Target, a putative integron gene cassette protein from bacteria: MVELTKEFLELEGVIARKSLLDAIQSDQSNPGCERRTFNFNLFDVEIDYVSGSVTVEDAISPCRDELVPLAAFLDVLRSV

Starting nanobody: QVQLVESGGGLVQPGGSLRLSCAASGFDFDDVTMGWYRQAPGKQRELVARFLEEGFGRYADSVKGRFTISGDNAKNTVYLQMNSLKPEDTAVYYCNAPDLSLGSSSGDYDYWGQGTQVTVSS

Co-folded model of the target and the binder:
Amino acid sequence: MVELTKEFLELEGVIARKSLLDAIQSDQSNPGCERRTFNFNLFDVEIDYVSGSVTVEDAISPCRDELVPLAAFLDVLRSV
Amino acid sequence: QVQLVESGGGLVQPGGSLRLSCAASGFDFDDVTMGWYRQAPGKQRELVARFLEEGFGRYADSVKGRFTISGDNAKNTVYLQMNSLKPEDTAVYYCNAPDLSLGSSSGDYDYWGQGTQVTVSS
């Protein structure tokens, strides 16, 4: 279920994980954003707070993508 | 086979409270993000609250500070605690779950409950 998300974090590293966690924590305190997009070197990530979902897409091989609940995405971010 | 069943609606006076429940079956609770929408007569359906994780919900501006969404993974259930109710909260409240297994966050692929009426009137 979260296999591409784990690959994303392995390849993009600690800075991507920290950027995502910081942004999500900030969004929790600030209600103005419904959607947030991150363009990393190898992957694109979109968080949709209206649906509560996250899309992780391989920017080089765009047929490779993964749609997960935000809670599952956060669990992966926290477990590394 | 997916079912969403709402309960807890009713008639309440302004300033009152209600607690809505939505029980889900037919999918893994970890694979969905449960939420509440409402539709008043003559208006479009609008997001009220989305359960993102325990202690983290997304709320419409009109209900912030008054409504709280929570979840119980063991029961595959989300709750909406509605406090300080106003007449403008009168609507049919719908439980919602996007079907993430189809690779889409569009409302066209979402699951919906039957709705439960909330009426706030003196």
């Amino acid at each position: 279920m979260v296999e591409l998300t784990k690959e994303f974090l392995e390849l993009e590293g600690v800075i991507a994980r920290k950027s995502l966690l910081d942004a999500i924590q900030s969004d929790q305190s600030n209600p103005g954003c419904e959607r947030r997009t991150f363009n990393f070197n190898l992957f694109d990530v979109e968080i949709d707070y209206v649906s509560g979902s996250v899309t992780v897409e391989d920017a080089i091989s765009p047929c490779r993508d993964e749609l997960v609940p935000l809670a599952a995405f956060l669990d992966v971010l926290r477990s590394v | 086979q997916v079912q969403l069943v709402e309960s807890g609606g009713g008639l309440v006076q302004p300033g009152g409270s209600l607690r809505l429940s939505c029980a889900a079956s037919g999918f893994d609770f970890d694979d969905v993000t449960m939420g509440w929408y409402r539709q008043a007569p003559g208006k479009q359906r609008e997001l009220v609250a989305r359960f993102l994780e325990e202690g983290f919900g997304r709320y419409a501006d009109s209900v912030k500070g008054r409504f709280t969404i929570s979840g119980d993974n063991a029961k595959n259930t989300v709750y909406l605690q509605m406090n300080s109710l106003k007449p403008e909260d009168t609507a049919v409240y719908y439980c919602n779950a996007p079907d993430l297994s189809l690779g889409s966050s569009s409302g066209d692929y979402d699951y919906w409950g039957q709705g439960t009426q909330v009426t706030v009137s003196s």

The nanobody sits across a loop at target Tyr49 to Ser51, with helix residues Ile24, Gln28, Leu70 and Arg78 on one side and strand residues Ser53, Leu67 and Pro69 on the other. Numbering is sequential along each chain, rather than by an antibody scheme. Every structure and binding outcome here is computed, not measured. Each round mutates the template, the best nanobody so far.

## Round 1

Asp30 to Arg in CDR1 and Leu100 to Ile in CDR3 are expected to reduce affinity. The variant has no reliable modelled pose. Asp30 only grazes target Pro69, whereas Leu100 rests on target Ser53, Leu67 and Pro69, a patch that isoleucine's earlier branching may fit less well.

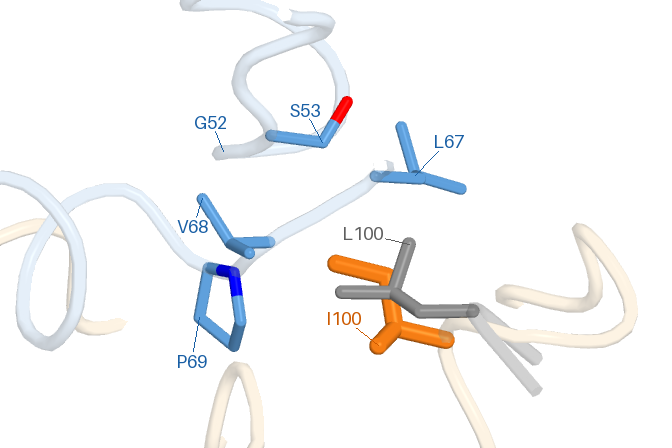
Leu100 to Ile near target Ser53, Leu67 and Pro69, with the old side chain gray, the new one orange and target residues blue. Here and below, any dashes link polar atoms that lie close in one sampled model; only those that persist from model to model count as bonds in the text.

## Round 2

Arg50 to Ser and Phe56 to Leu, both in CDR2, give a far poorer predicted binder, with no dependable pose. Arg50 hydrogen-bonds to the target's Val50 backbone, and Phe56 lies against target Ile24, Gln28 and Tyr49. The smaller replacements probably leave both sites underfilled.

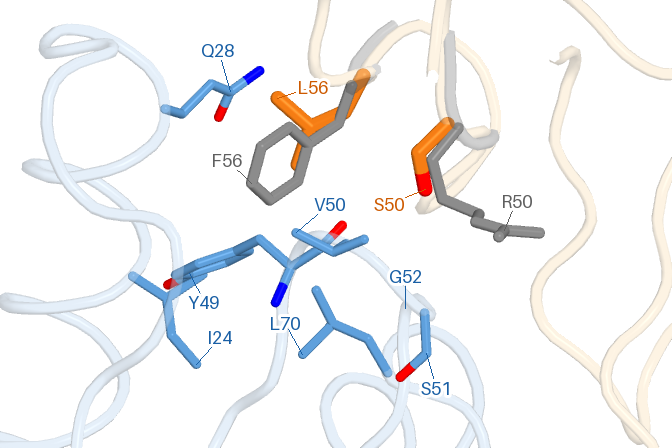
Arg50 to Ser and Phe56 to Leu, overlaid on the template pose near target Ile24, Tyr49 and Val50.

## Round 3

With Thr33 to Leu in CDR1 and Ser104 to Tyr in CDR3, predicted binding scores far below the template. The pose is uncertain. Leucine lacks the hydroxyl that bonds Thr33 to the target's Ser51 backbone, and tyrosine adds bulk where Ser104 merely brushes target Leu67. Either could be responsible.

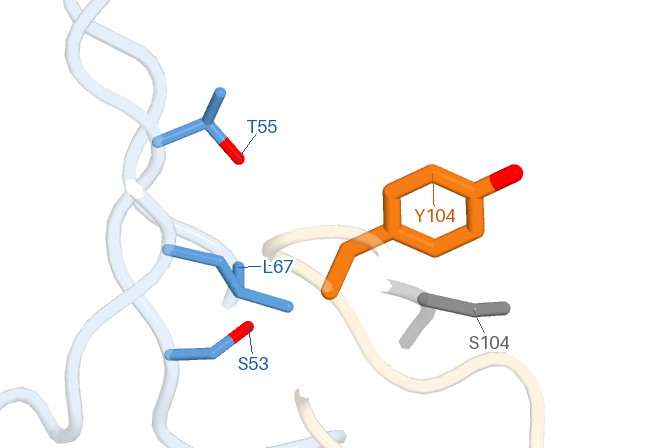
Ser104 to Tyr, overlaid on the template pose near target Ser53, Thr55 and Leu67.

## Round 4

Thr33 to Ser and Ser105 to Arg, the latter in CDR3, leave predicted affinity about level, so neither is kept. Arg105 reaches target Thr55 and forms a salt bridge with Asp65, where serine had no steady contact. Ser33 shifts its hydrogen bond to the target's Gly52 backbone and loses Pro69, while contacts with target Ile24 and Pro31 also lapse. Gains and losses may cancel.

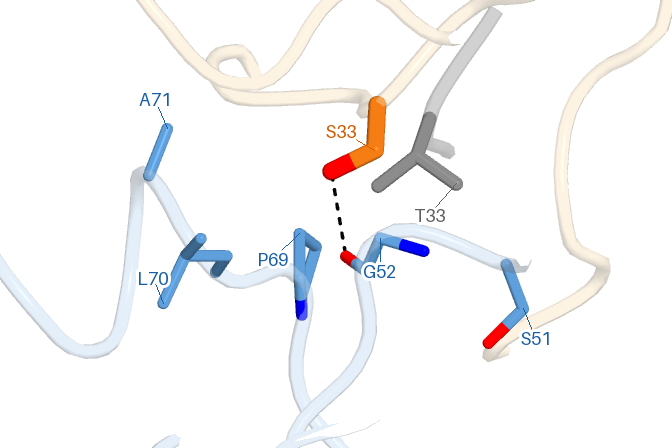
Thr33 to Ser near target Ser51, Gly52 and Pro69.

## Round 5

Arg58 to His in CDR2, together with Ser105 to Arg, is expected to enhance affinity, and both enter the template. His58 trades a salt bridge with target Glu34 for packing against that residue, and still touches Tyr49. Arg105 only skims target Asp65. A compact ring may suit position 58, but these contacts do not clearly explain the gain.

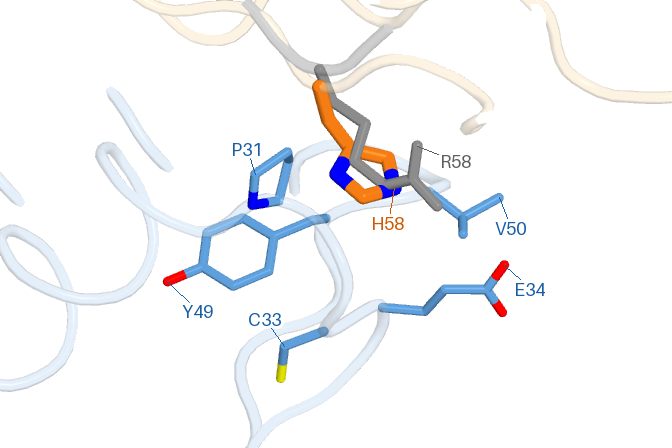
Arg58 to His near target Glu34, Tyr49 and Val50.

## Round 6

Asp30 to Ser and Phe56 to Trp come out roughly even in the prediction, and the template stays. The larger tryptophan ring keeps phenylalanine's partners and adds target Leu70. However, binder Gly55 loses its backbone hydrogen bond to target Gln28, and Ser30 gives up a faint touch on target Pro69.

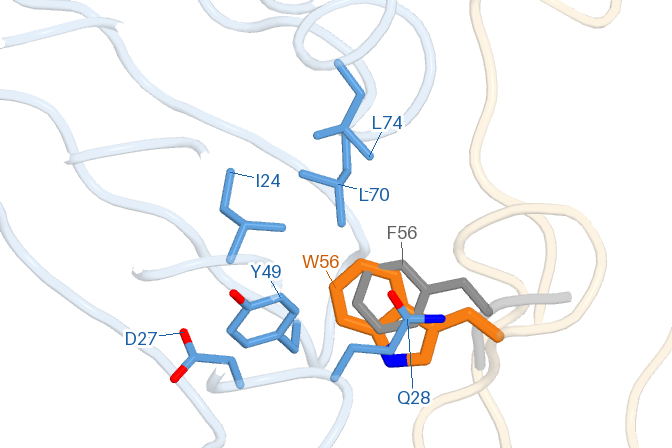
Phe56 to Trp among target Ile24, Gln28, Tyr49 and Leu70.

## Round 7

Glu53 to Tyr in CDR2, paired with Phe56 to Trp, makes a poorer predicted binder. Trp56 repeats its trade from round 6. Tyr53 leans on target Ala71 and Leu74, but replaces the salt bridge to Arg78 with a hydrogen bond. The charge pair may be worth more than the added packing.

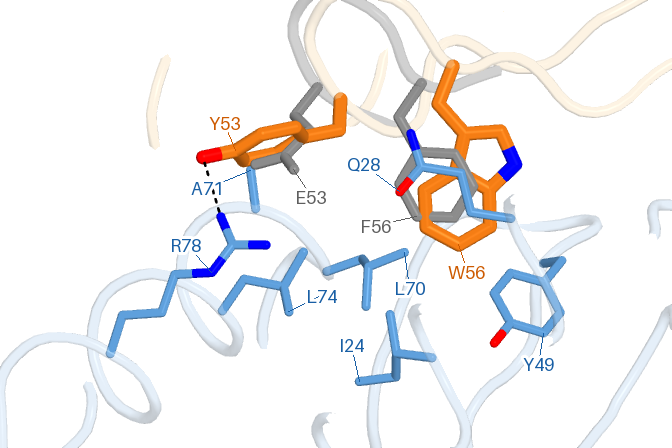
Phe56 to Trp and Glu53 to Tyr near target Tyr49, Leu70, Leu74 and Arg78.

## Round 8

Arg50 to Lys and Leu52 to Ser, both in CDR2, come out far behind in the prediction. No trustworthy pose emerges. Lysine keeps the charge but lacks arginine's flat, hydrogen-bonding head, used at target Val50. Serine removes the hydrophobic side chain that covers target Tyr49 and Leu70. Either loss could matter.

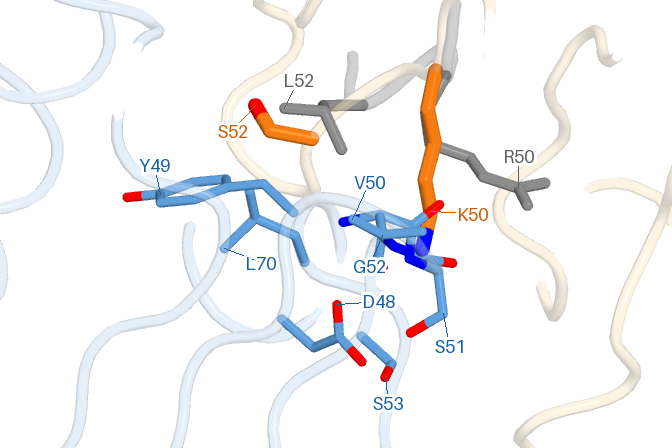
Arg50 to Lys and Leu52 to Ser, overlaid on the template pose near target Tyr49, Val50 and Leu70.

## Round 9

Glu53 to Asp and Tyr59 to Arg, again in CDR2, are expected to reduce affinity sharply, and the pose becomes unreliable. Aspartate is one carbon shorter and may fall short of target Arg78. Tyr59 has no steady target contact, so its replacement might act through the nanobody's own structure.

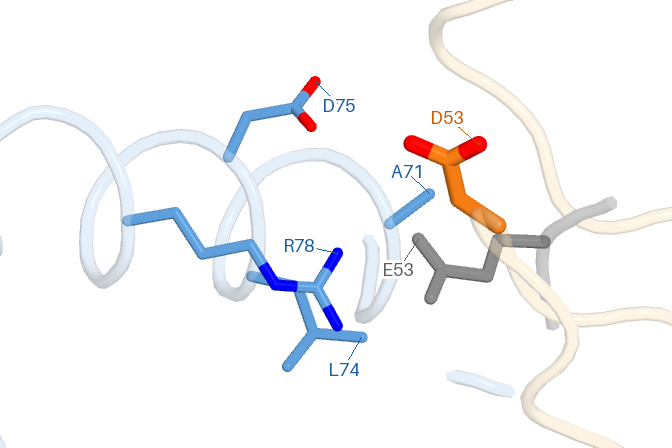
Glu53 to Asp near target Leu74, Asp75 and Arg78.

## Round 10

Phe56 to Trp with Ser104 to Arg yields a better predicted binder, which becomes the template. Trp56 again gains target Leu70 as the bond from binder Gly55 disappears. Arg104 only brushes target Thr55 and Leu67, and binder Asp31 picks up target Met1. Tryptophan brought no net gain in its earlier pairings, so added positive charge near the target's acidic strands may contribute.

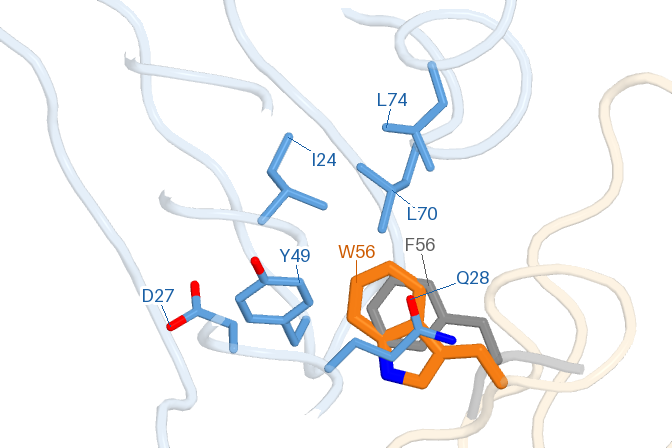
Phe56 to Trp near target Ile24, Gln28, Tyr49 and Leu70.

## Round 11

Leu100 to Phe and Arg104 to Lys come out ahead in the prediction, and both are carried forward. Phe100 keeps leucine's three partners and adds target Val68, while Lys104 forms a salt bridge with target Asp65. Binder Gly103 gains a backbone-to-backbone hydrogen bond with target Leu67.

Elsewhere, binder Thr33 lets go of target Ser51 and Gly52, and binder Asp31 moves from target Met1 to Ala71, near the like-charged Asp75. A closer CDR3 fit plausibly outweighs these costs.

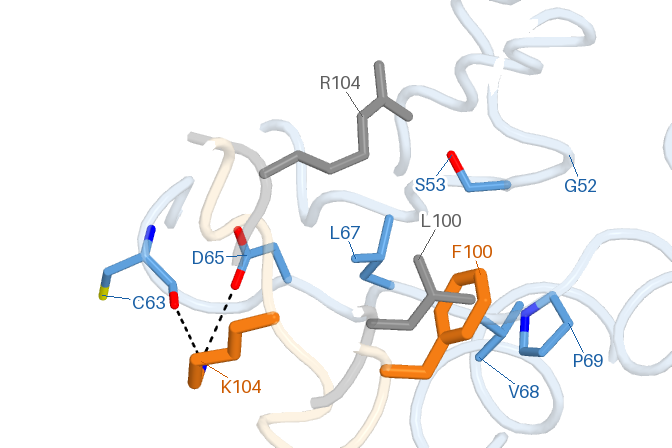
Leu100 to Phe and Arg104 to Lys near target Asp65, Leu67, Val68 and Pro69.

## Round 12

Asp99 to Ser and Gly103 to Tyr, both in CDR3, score far below the template in predicted binding. Neither new residue holds a target contact. The backbone bond to target Leu67 vanishes, binder Pro98 leaves target Ser51, and binder Arg105 leaves target Thr55. The loop's shape may depend on glycine's flexibility or on Asp99.

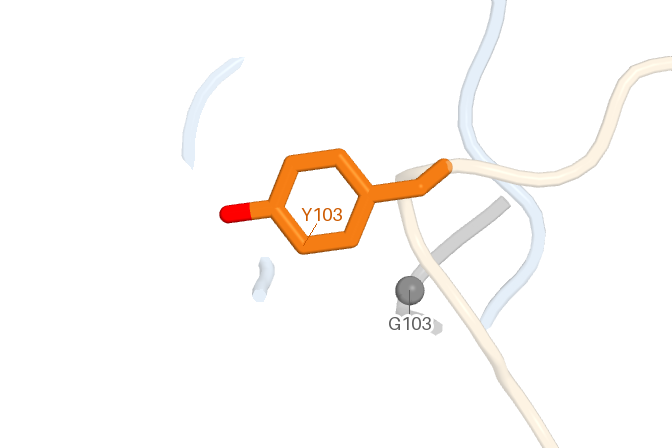
Gly103 to Tyr, with the template overlaid on the new pose and no target residue close enough to draw.

## Round 13

Lys104 to Asn and Arg105 to Ile are expected to lower affinity. In the template, Lys104 pairs with target Asp65, and Arg105 now pairs with target Glu57 while resting on Thr55. The neutral replacements barely reach the target, and binder Gly103 loses its backbone bond. Positive charge seems to help secure this loop.

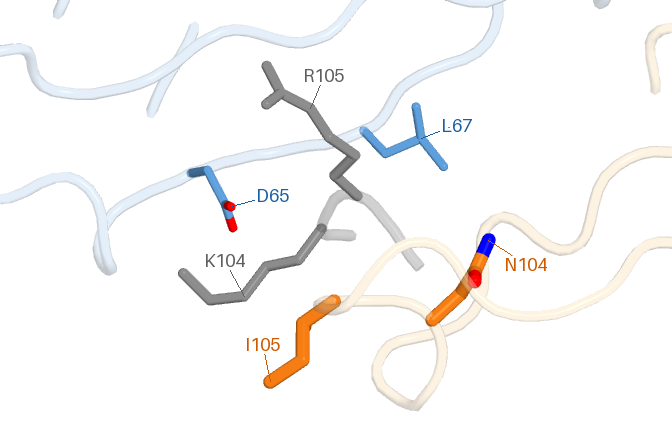
Lys104 to Asn and Arg105 to Ile near target Asp65 and Leu67, with the template overlaid on the new pose.

## Round 14

Pro98 to Arg in CDR3 and Phe100 to Tyr produce a much poorer predicted binder, without a credible pose. A long, flexible side chain replaces the rigid proline against target Ser51, and a hydroxyl enters the largely hydrophobic patch around target Val68 and Pro69. Both could unsettle the loop.

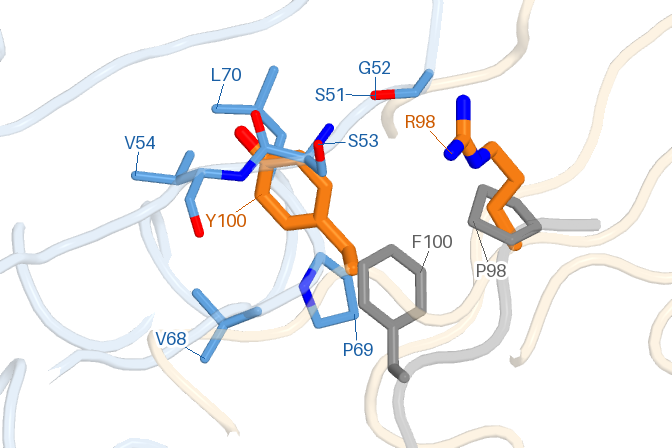
Pro98 to Arg and Phe100 to Tyr, overlaid on the template pose near target Ser51, Val68 and Pro69.

## Round 15

His58 to Tyr and Lys104 to Arg come out behind in the prediction. Tyr58 keeps histidine's contacts with target Glu34, Tyr49 and Val50, and Arg104 keeps the salt bridge to target Asp65. Only the packing of binder Arg105 on target Thr55 is lost, so the contacts explain little.

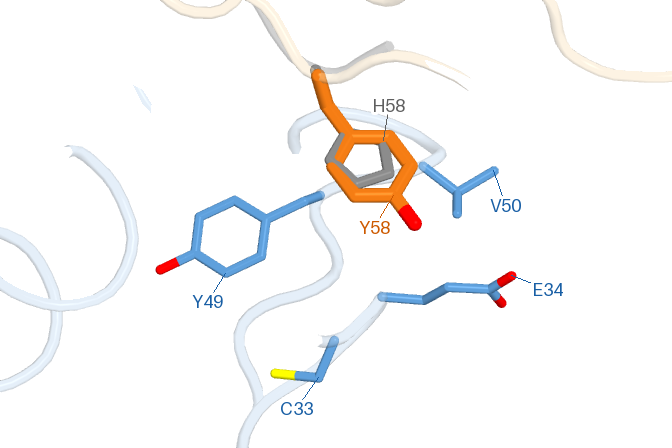
His58 to Tyr near target Glu34, Tyr49 and Val50.

## Round 16

Pro98 to Asn with Phe100 to Tyr scores below the template in the prediction. Asn98 scarcely meets target Ser51, Tyr100 loses target Val68, and binder Arg105 slips off target Thr55. Binder Thr33 regains its earlier contacts and framework Lys64 bonds to the target's Pro31 backbone, but these apparently do not offset the looser CDR3.

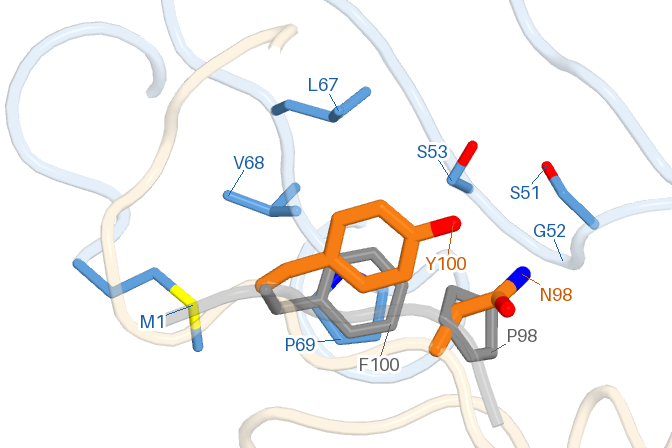
Pro98 to Asn and Phe100 to Tyr near target Ser51, Leu67, Val68 and Pro69.

## Round 17

Asp99 to Gly and Phe100 to Asp are expected to reduce affinity greatly. Neither new residue stays in contact, and a small charged group is a poor match for target Leu67, Val68 and Pro69. Binder Arg50 and Trp56 also lose packing on target Val50 and Leu70, respectively, suggesting that the disturbance spreads beyond CDR3.

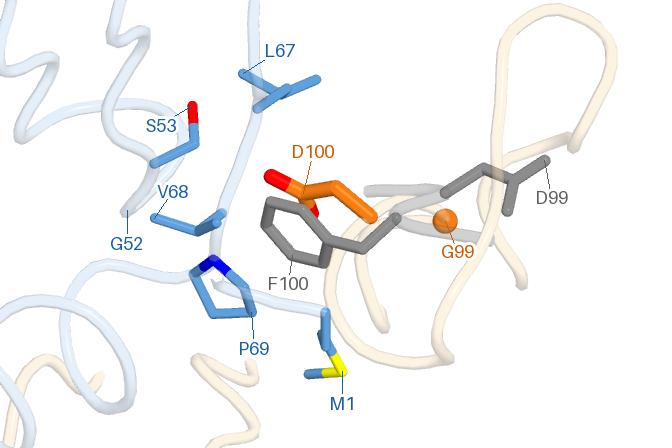
Asp99 to Gly and Phe100 to Asp near target Leu67, Val68 and Pro69.

## Round 18

Arg50 to Trp and Phe100 to Tyr fall far behind in the prediction. The nanobody adopts a different pose, with Trp50 on target Pro69 and Ala72, and Tyr100 on target Asp65. Losing arginine's hydrogen bond to the target's Val50 backbone may help explain the shift.

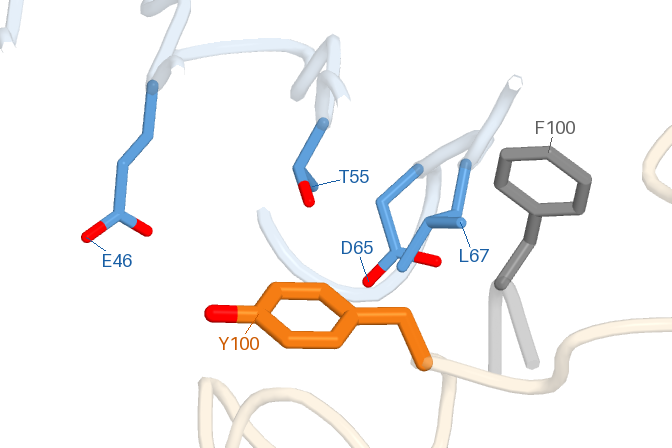
Phe100 to Tyr near target Thr55, Asp65 and Leu67, with the template overlaid on the new pose.

## Round 19

Arg50 to His and Phe100 to Tyr make a far poorer predicted binder, whose pose is unresolved. Histidine probably cannot match arginine's reach to target Val50. Tyr100 may add to the penalty, although it kept most of phenylalanine's contacts in round 16.

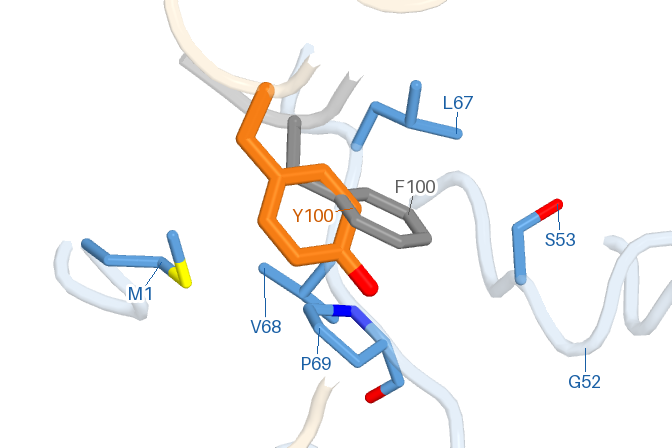
Phe100 to Tyr, overlaid on the template pose near target Leu67, Val68 and Pro69.

## The resulting design

The best design is the template from round 11: QVQLVESGGGLVQPGGSLRLSCAASGFDFDDVTMGWYRQAPGKQRELVARFLEEGWGHYADSVKGRFTISGDNAKNTVYLQMNSLKPEDTAVYYCNAPDFSLGKRSGDYDYWGQGTQVTVSS

It carries Phe56 to Trp, Arg58 to His, Leu100 to Phe, Ser104 to Lys and Ser105 to Arg. Its predicted binding is far better than that of the starting nanobody, and its interface is modelled with confidence.

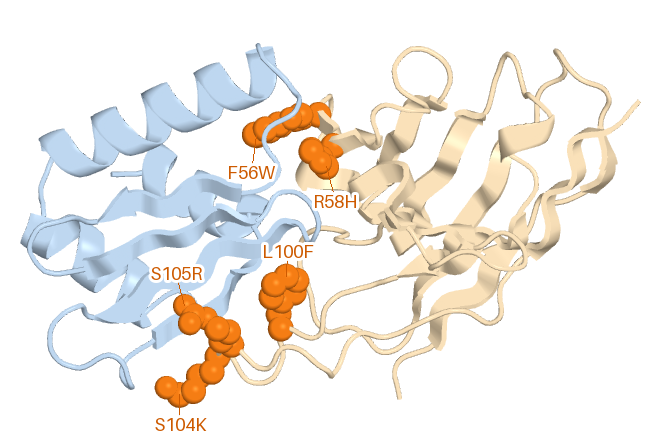
The whole final complex, with the target pale blue, the nanobody pale orange and side chains that differ from the start as orange spheres.

## What this target wants

Mutations came in pairs, so preferences at single positions are inferences. In CDR2, the predictions favor Arg50 against the target's Val50 backbone, as every variant replacing it falls far behind. They also favor hydrophobic Leu52 and a large aromatic at 56 over target Tyr49 and Leu70, glutamate at 53 for target Arg78, and histidine at 58 beside target Glu34.

In CDR3, the predictions favor rigid Pro98, phenylalanine at 100 across target Leu67 to Pro69, and Gly103 for backbone pairing with target Leu67. Positively charged Lys104 and Arg105 complement target Asp65 and Glu57.

The predictions discourage shrinking the CDR2 anchors, putting polar groups at 100, adding bulk at 103 and neutralizing 104 and 105. Even Asp99, which hardly touches the target, is replaced only in variants predicted to bind far less well.